Engineer: Our target is a resolvase/invertase-type recombinase catalytic domain-containing protein from Bacillales: MKAIYVRVSTEEQAIKGSSIDSQIEACVKKAGTTNVLKYADEGFSGELLERPALNRLREDARKGLITELICYDPDRLSRKLMNQLIIDDELRKKGIVLTFVNGEYADSPEGQLFFFNERSHF

The starting binder is a 117-residue nanobody: EVQLVESGGGLVQPGRSLTLSCAASGSTLGYTQTGWYRQAPGKQRELVAAIIVSYIESADSVKGRFTISRDNAKNSIYLQMNSLRPEDTALYYCARDGITPGGSDYWGQGTQVTVSS

Numbering runs sequentially along each chain, with no antibody scheme. How does the binder sit?

Analyst: Its CDR2 lies against a target helix and the following loop. Binder I52, V53 and Y55 cover target residues including I24, V28 and T34, while binder S54 and E57 hydrogen-bond to target E25 and T34, respectively. In CDR1, Y31 rests on target I20, I24 and A40, and Q33 on target T34. In CDR3, D97 forms a salt bridge with target K38, and P101 meets target L37 and Y39. All structures and outcomes here are computed, with no experimental confirmation.

Engineer: We're deciding what to keep, so should Q33R bind worse than the starting design?

Analyst: No, it is predicted to bind better. The glutamine only leans on target T34, whereas arginine keeps that contact and adds a hydrogen bond, probably helped by its reach and extra donors. This variant becomes the reference, the best design so far, on which new mutations are made.

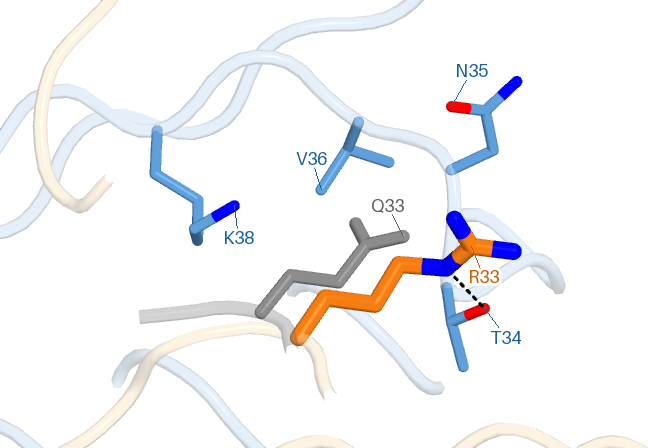
Q33R beside target T34, N35, V36 and K38, with the old side chain gray, the new one orange and target residues blue. The close-ups each come from a single predicted structure, whose polar contacts are dashed; a bond that most other predictions lack is treated as absent in the text.

Engineer: Is E57D a stronger or weaker binder than the reference?

Analyst: Neither, it is predicted to be about on par. The shorter acid still hydrogen-bonds to target T34, backbone included, and nestles against target T33 and T34. Binder Y55 also gains a bond to the backbone of target G32. Either carboxylate seems to serve, and E57 stays.

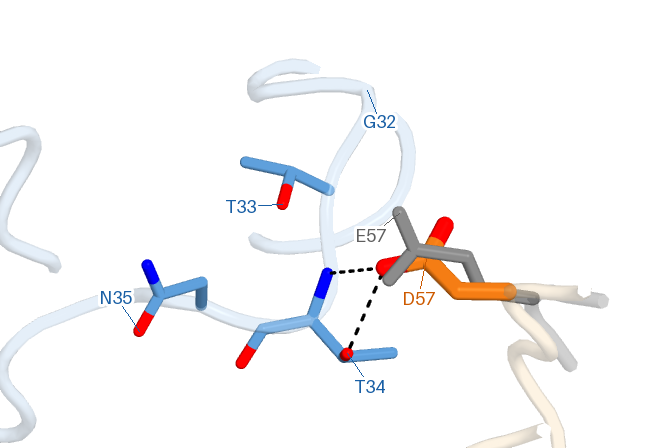
E57D beside the target loop from G32 to N35.

Engineer: Does G30R weaken or strengthen the association?

Analyst: It weakens it in the prediction. This CDR1 glycine has no lasting contact, while arginine hydrogen-bonds to target S18 and forms a salt bridge with target D21. Those gains don't explain the result. Perhaps the loop needs the flexibility of glycine, which we keep.

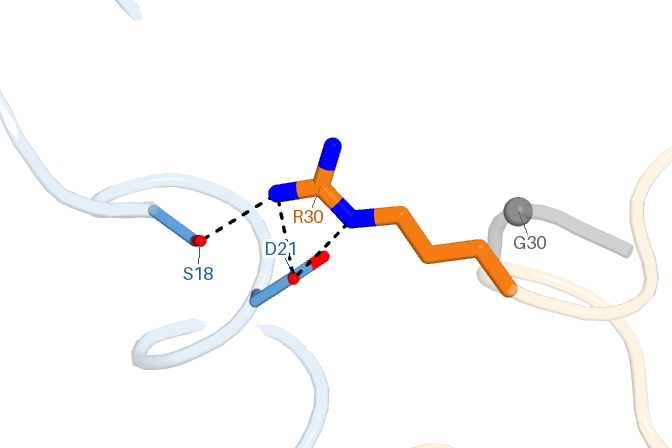
G30R with target S18 and D21.

Engineer: Does T28S+Y31G+I99D undermine what the reference does well?

Analyst: No, it is predicted to build on it. Binder position 31 trades its ring's packing for a backbone hydrogen bond to target K38. Neither S28 in CDR1 nor D99 in CDR3 holds a steady contact. Meanwhile, binder R33 and Y55 gain bonds to the target backbone at T34 and G32, respectively. Removing the ring may let the binder settle better, but no mutation can take the credit alone. All three join Q33R in the reference.

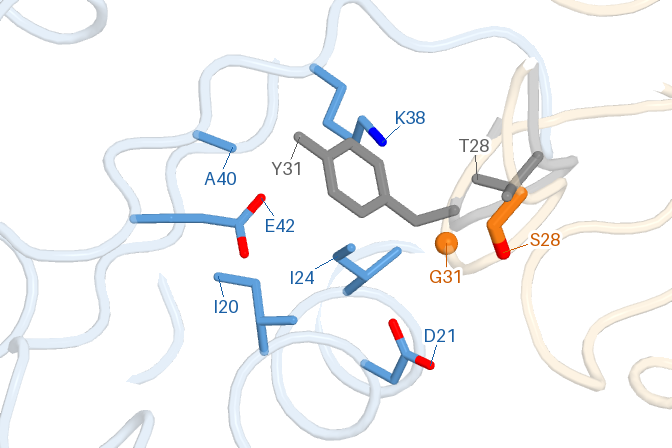
Y31G and T28S, with target residues including I20, I24, K38 and A40.

Engineer: Should A50I bind worse than this reference?

Analyst: Yes, far worse by prediction. The CDR2 alanine only grazes target T34. Isoleucine presses against it, but binder R33 loses a hydrogen bond to that threonine and its contact with target N35, and binder G31 loses its bond to target K38. The added bulk probably crowds out better interactions, so A50 stays.

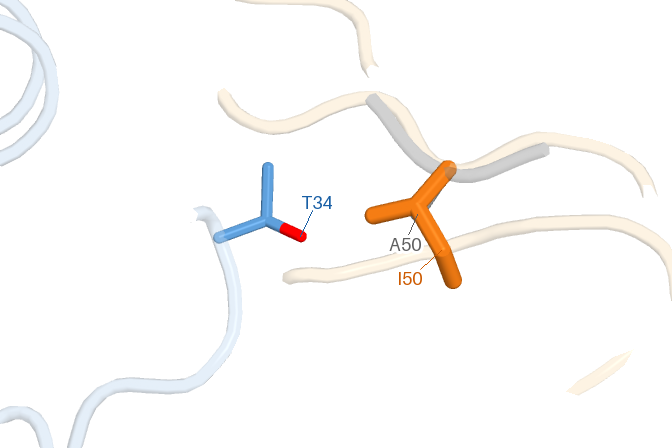
A50I next to target T34.

Engineer: Is T32L+Y55F+T100A stronger or weaker than the reference?

Analyst: Weaker, as modelled, so we leave it. Phenylalanine covers the same target residues as binder Y55 but has no hydroxyl, and the bond to the backbone of target G32 goes. Binder position 32 still just brushes target K38, while position 100 loses its faint touch on target R56. The bonds from binder G31 to target K38 and binder R33 to the backbone of target T34 also disappear. The hydroxyl is a plausible cause, though it isn't isolated.

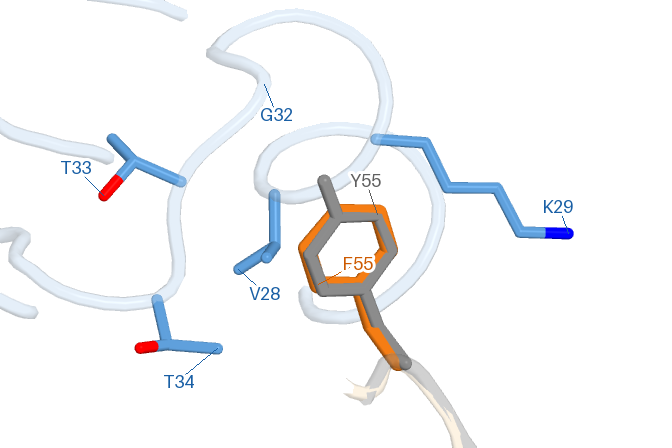
Y55F with target V28, K29, G32, T33 and T34.

Engineer: Does G31K+S54E+E57Q weaken or strengthen the association?

Analyst: It is predicted to weaken it greatly, and is dropped. No reliable pose emerges, so the new contacts are unknown. In the reference, binder G31 bonds to target K38, S54 to target E25, and E57 to target T33 and T34. The variant could put like charges together at the first two sites, and it removes the carboxylate at the third.

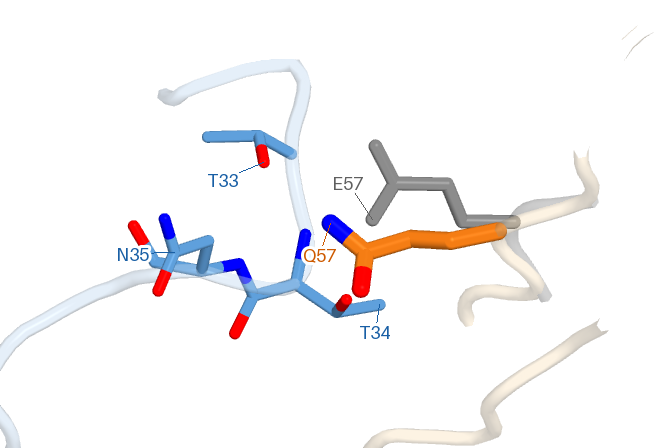
E57Q near target T33, T34 and N35, with the variant laid onto the earlier design's pose.

Engineer: Does E57H undermine the reference?

Analyst: Yes, severely, according to the prediction. The variant cannot be placed with confidence. Glutamate can accept hydrogen bonds from both the threonine hydroxyls and the backbone of the target loop, an arrangement that a histidine ring probably cannot reproduce. E57 stays.

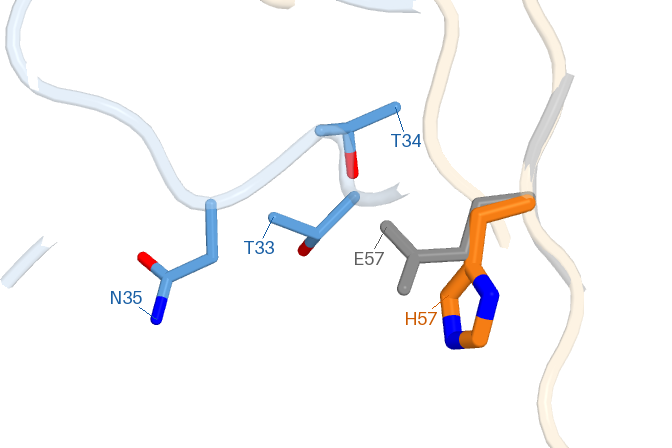
E57H with target T33, T34 and N35.

Engineer: Should we expect Y55N to bind worse than the reference?

Analyst: Yes, the computed binding is far worse. The binder's tyrosine spans target V28, K29 and G32 through T34. Asparagine retains only V28, though it finds a hydrogen bond to the backbone of target E25. Binder P101 also loses its backbone bond to target R56. A small polar group apparently cannot replace the ring's broad coverage, so we keep Y55.

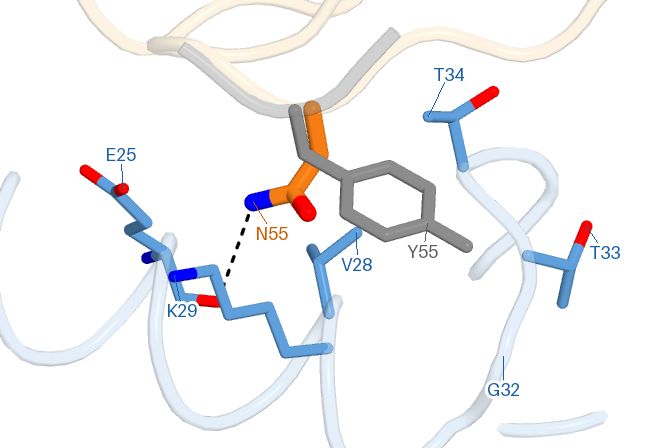
Y55N with target E25, V28, K29 and G32 through T34.

Engineer: Is G31H+R33H+E57S a stronger or weaker binder?

Analyst: Much weaker in the prediction, so the reference stands. These mutations replace the binder glycine that bonds to target K38 and both side chains that bond to target T34. Losing that hold on the loop is a likely cause, but there is no trustworthy pose to confirm it or divide the blame.

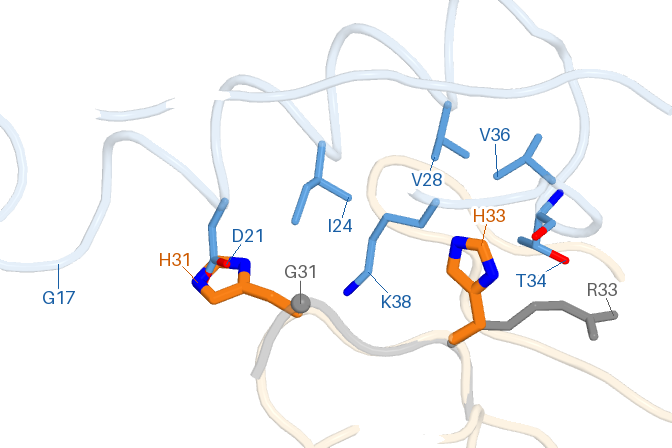
R33H and G31H laid onto the earlier design's pose, with target residues including D21, I24, T34 and K38.

Engineer: Does R33Y weaken or strengthen the association?

Analyst: It weakens the modelled association sharply. Binder R33 hydrogen-bonds to target T34, including its backbone, and lies against target N35. With tyrosine the pose is uncertain. A rigid ring presumably cannot stand in for arginine's flexible reach and donors, so R33 stays.

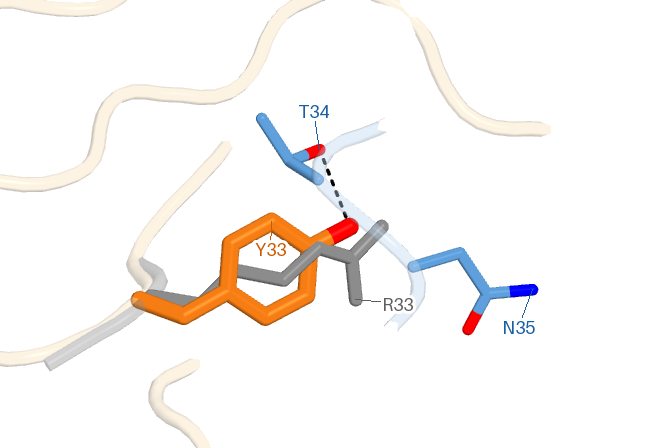
R33Y beside target T34 and N35.

Engineer: Does R33M undermine what the reference does well?

Analyst: Yes, it is predicted to undermine it badly, and we pass on it. Methionine hardly reaches target T34 and makes none of arginine's hydrogen bonds. Binder I52 also slips off that threonine, and binder E57 loses its bond to target T33. Length and flexibility seem insufficient without a polar tip.

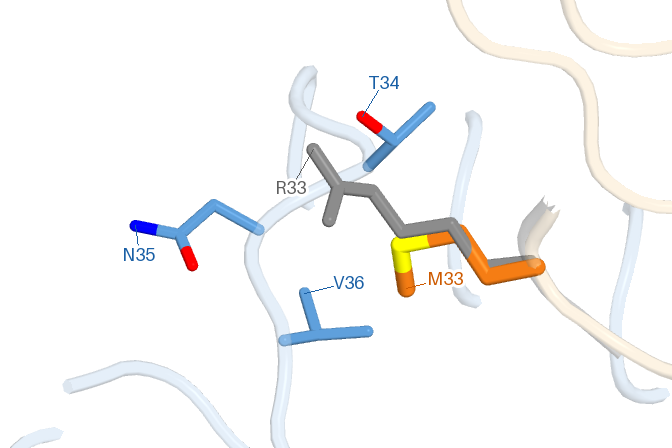
R33M with target T34, N35 and V36.

Engineer: Should G31W+S54H+E57L bind worse than the reference?

Analyst: Yes, it is expected to bind far worse, and is set aside. Two small binder residues that bond to target K38 and E25 become rings, and leucine's side chain cannot replace glutamate's bonds to the target loop. Crowding and lost hydrogen bonds are reasonable guesses, since no dependable pose is found.

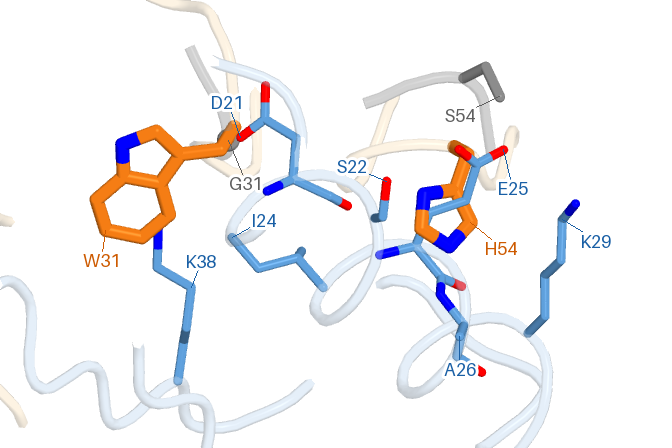
S54H and G31W laid onto the earlier design's pose, with target residues including D21, I24, E25 and K38.

Engineer: Is the reversion R33Q stronger or weaker than the reference?

Analyst: Weaker, by prediction. Glutamine still touches target T34 and bonds to its backbone, but loses arginine's other bond there and the contact with target N35. Binder G31 and E57 also lose their bonds to target K38 and T33, respectively. The setback is smaller than with methionine or tyrosine, which suggests that hydrogen bonding matters here. R33 remains.

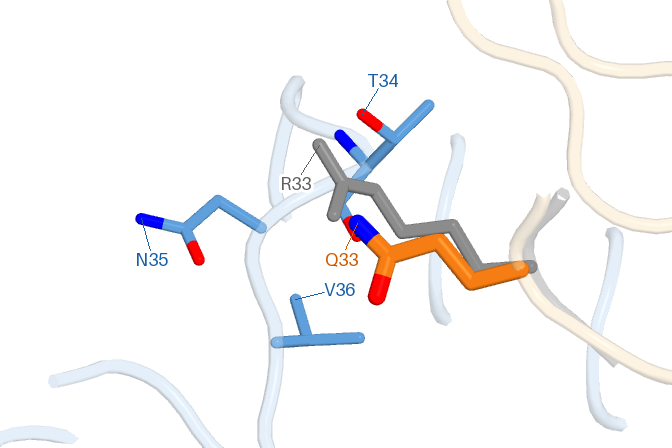
R33Q with target T34, N35 and V36.

Engineer: Does G31S+R33T+S54Y weaken or strengthen the association?

Analyst: It greatly weakens the predicted association, so none of these is kept. The pose shifts, and binder S31 bonds to target D21 instead of K38. The binder's new threonine scarcely meets target T34, and its Y54 rests on target E25 without serine's hydrogen bond. Binder I52 and E57 lose loop contacts too. Losing arginine probably contributes, given the single mutations, but its share is unknown.

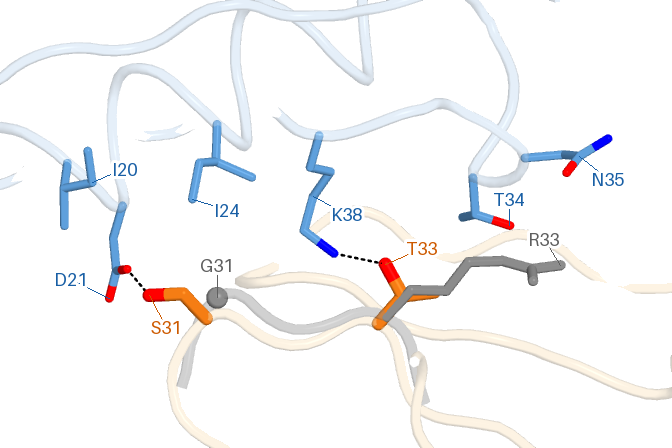
R33T and G31S, with target residues including D21, T34, N35 and K38.

Engineer: Does T32V+A50K+E57T undermine the reference?

Analyst: Yes, heavily, in the prediction, and it is not kept. The binder adopts a different pose. Its K50 forms salt bridges with target D73 and D75 but sits near the like-charged target R76. Binder T57 meets target N102, and binder V32 has no steady contact. Lysine may not fit where alanine skims target T34, and threonine may not replace glutamate's bonds there. The new salt bridges apparently don't compensate.

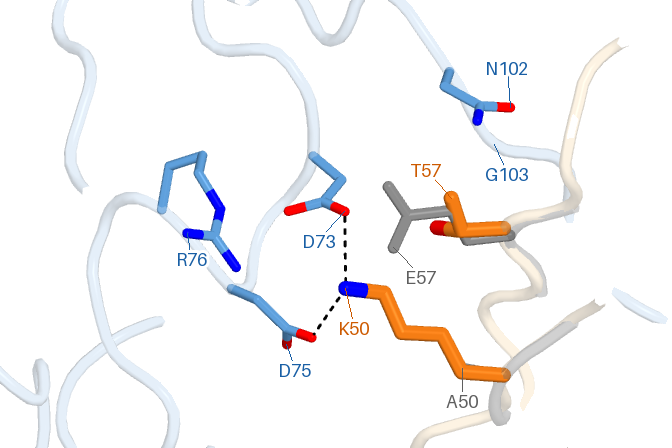
E57T and A50K near target D73, D75, R76 and N102, with the old binder laid onto the new pose.

Engineer: Which design is best overall?

Analyst: The one carrying T28S+Y31G+Q33R+I99D: EVQLVESGGGLVQPGRSLTLSCAASGSSLGGTRTGWYRQAPGKQRELVAAIIVSYIESADSVKGRFTISRDNAKNSIYLQMNSLRPEDTALYYCARDGDTPGGSDYWGQGTQVTVSS

It is predicted to bind far better than the start, with moderate confidence in its modelled interface.

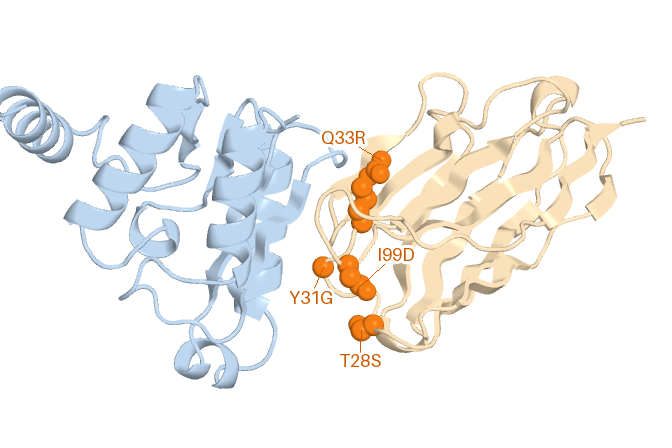
The final complex, with the target pale blue, the binder pale orange and side chains that differ from the start as orange spheres.

Engineer: What does this target want from a binder?

Analyst: The predictions favor a hydrogen-bonded grip on the target loop around T34. On the binder, that means arginine at 33, a carboxylate at 57, where glutamate and aspartate do about equally well, and tyrosine at 55 spanning helix and loop. Binder I52 and V53 supply hydrophobic packing on the helix and P101 on the strand, though none of these is varied. Small residues are favored at binder positions 30 and 50, and seemingly at 31 and 54, where glycine and serine bond to target K38 and E25 but the evidence comes only from combined mutations. The predictions argue against crowding target T34, shrinking the ring at binder position 55, or trading the loop's hydrogen bonds for new contacts elsewhere.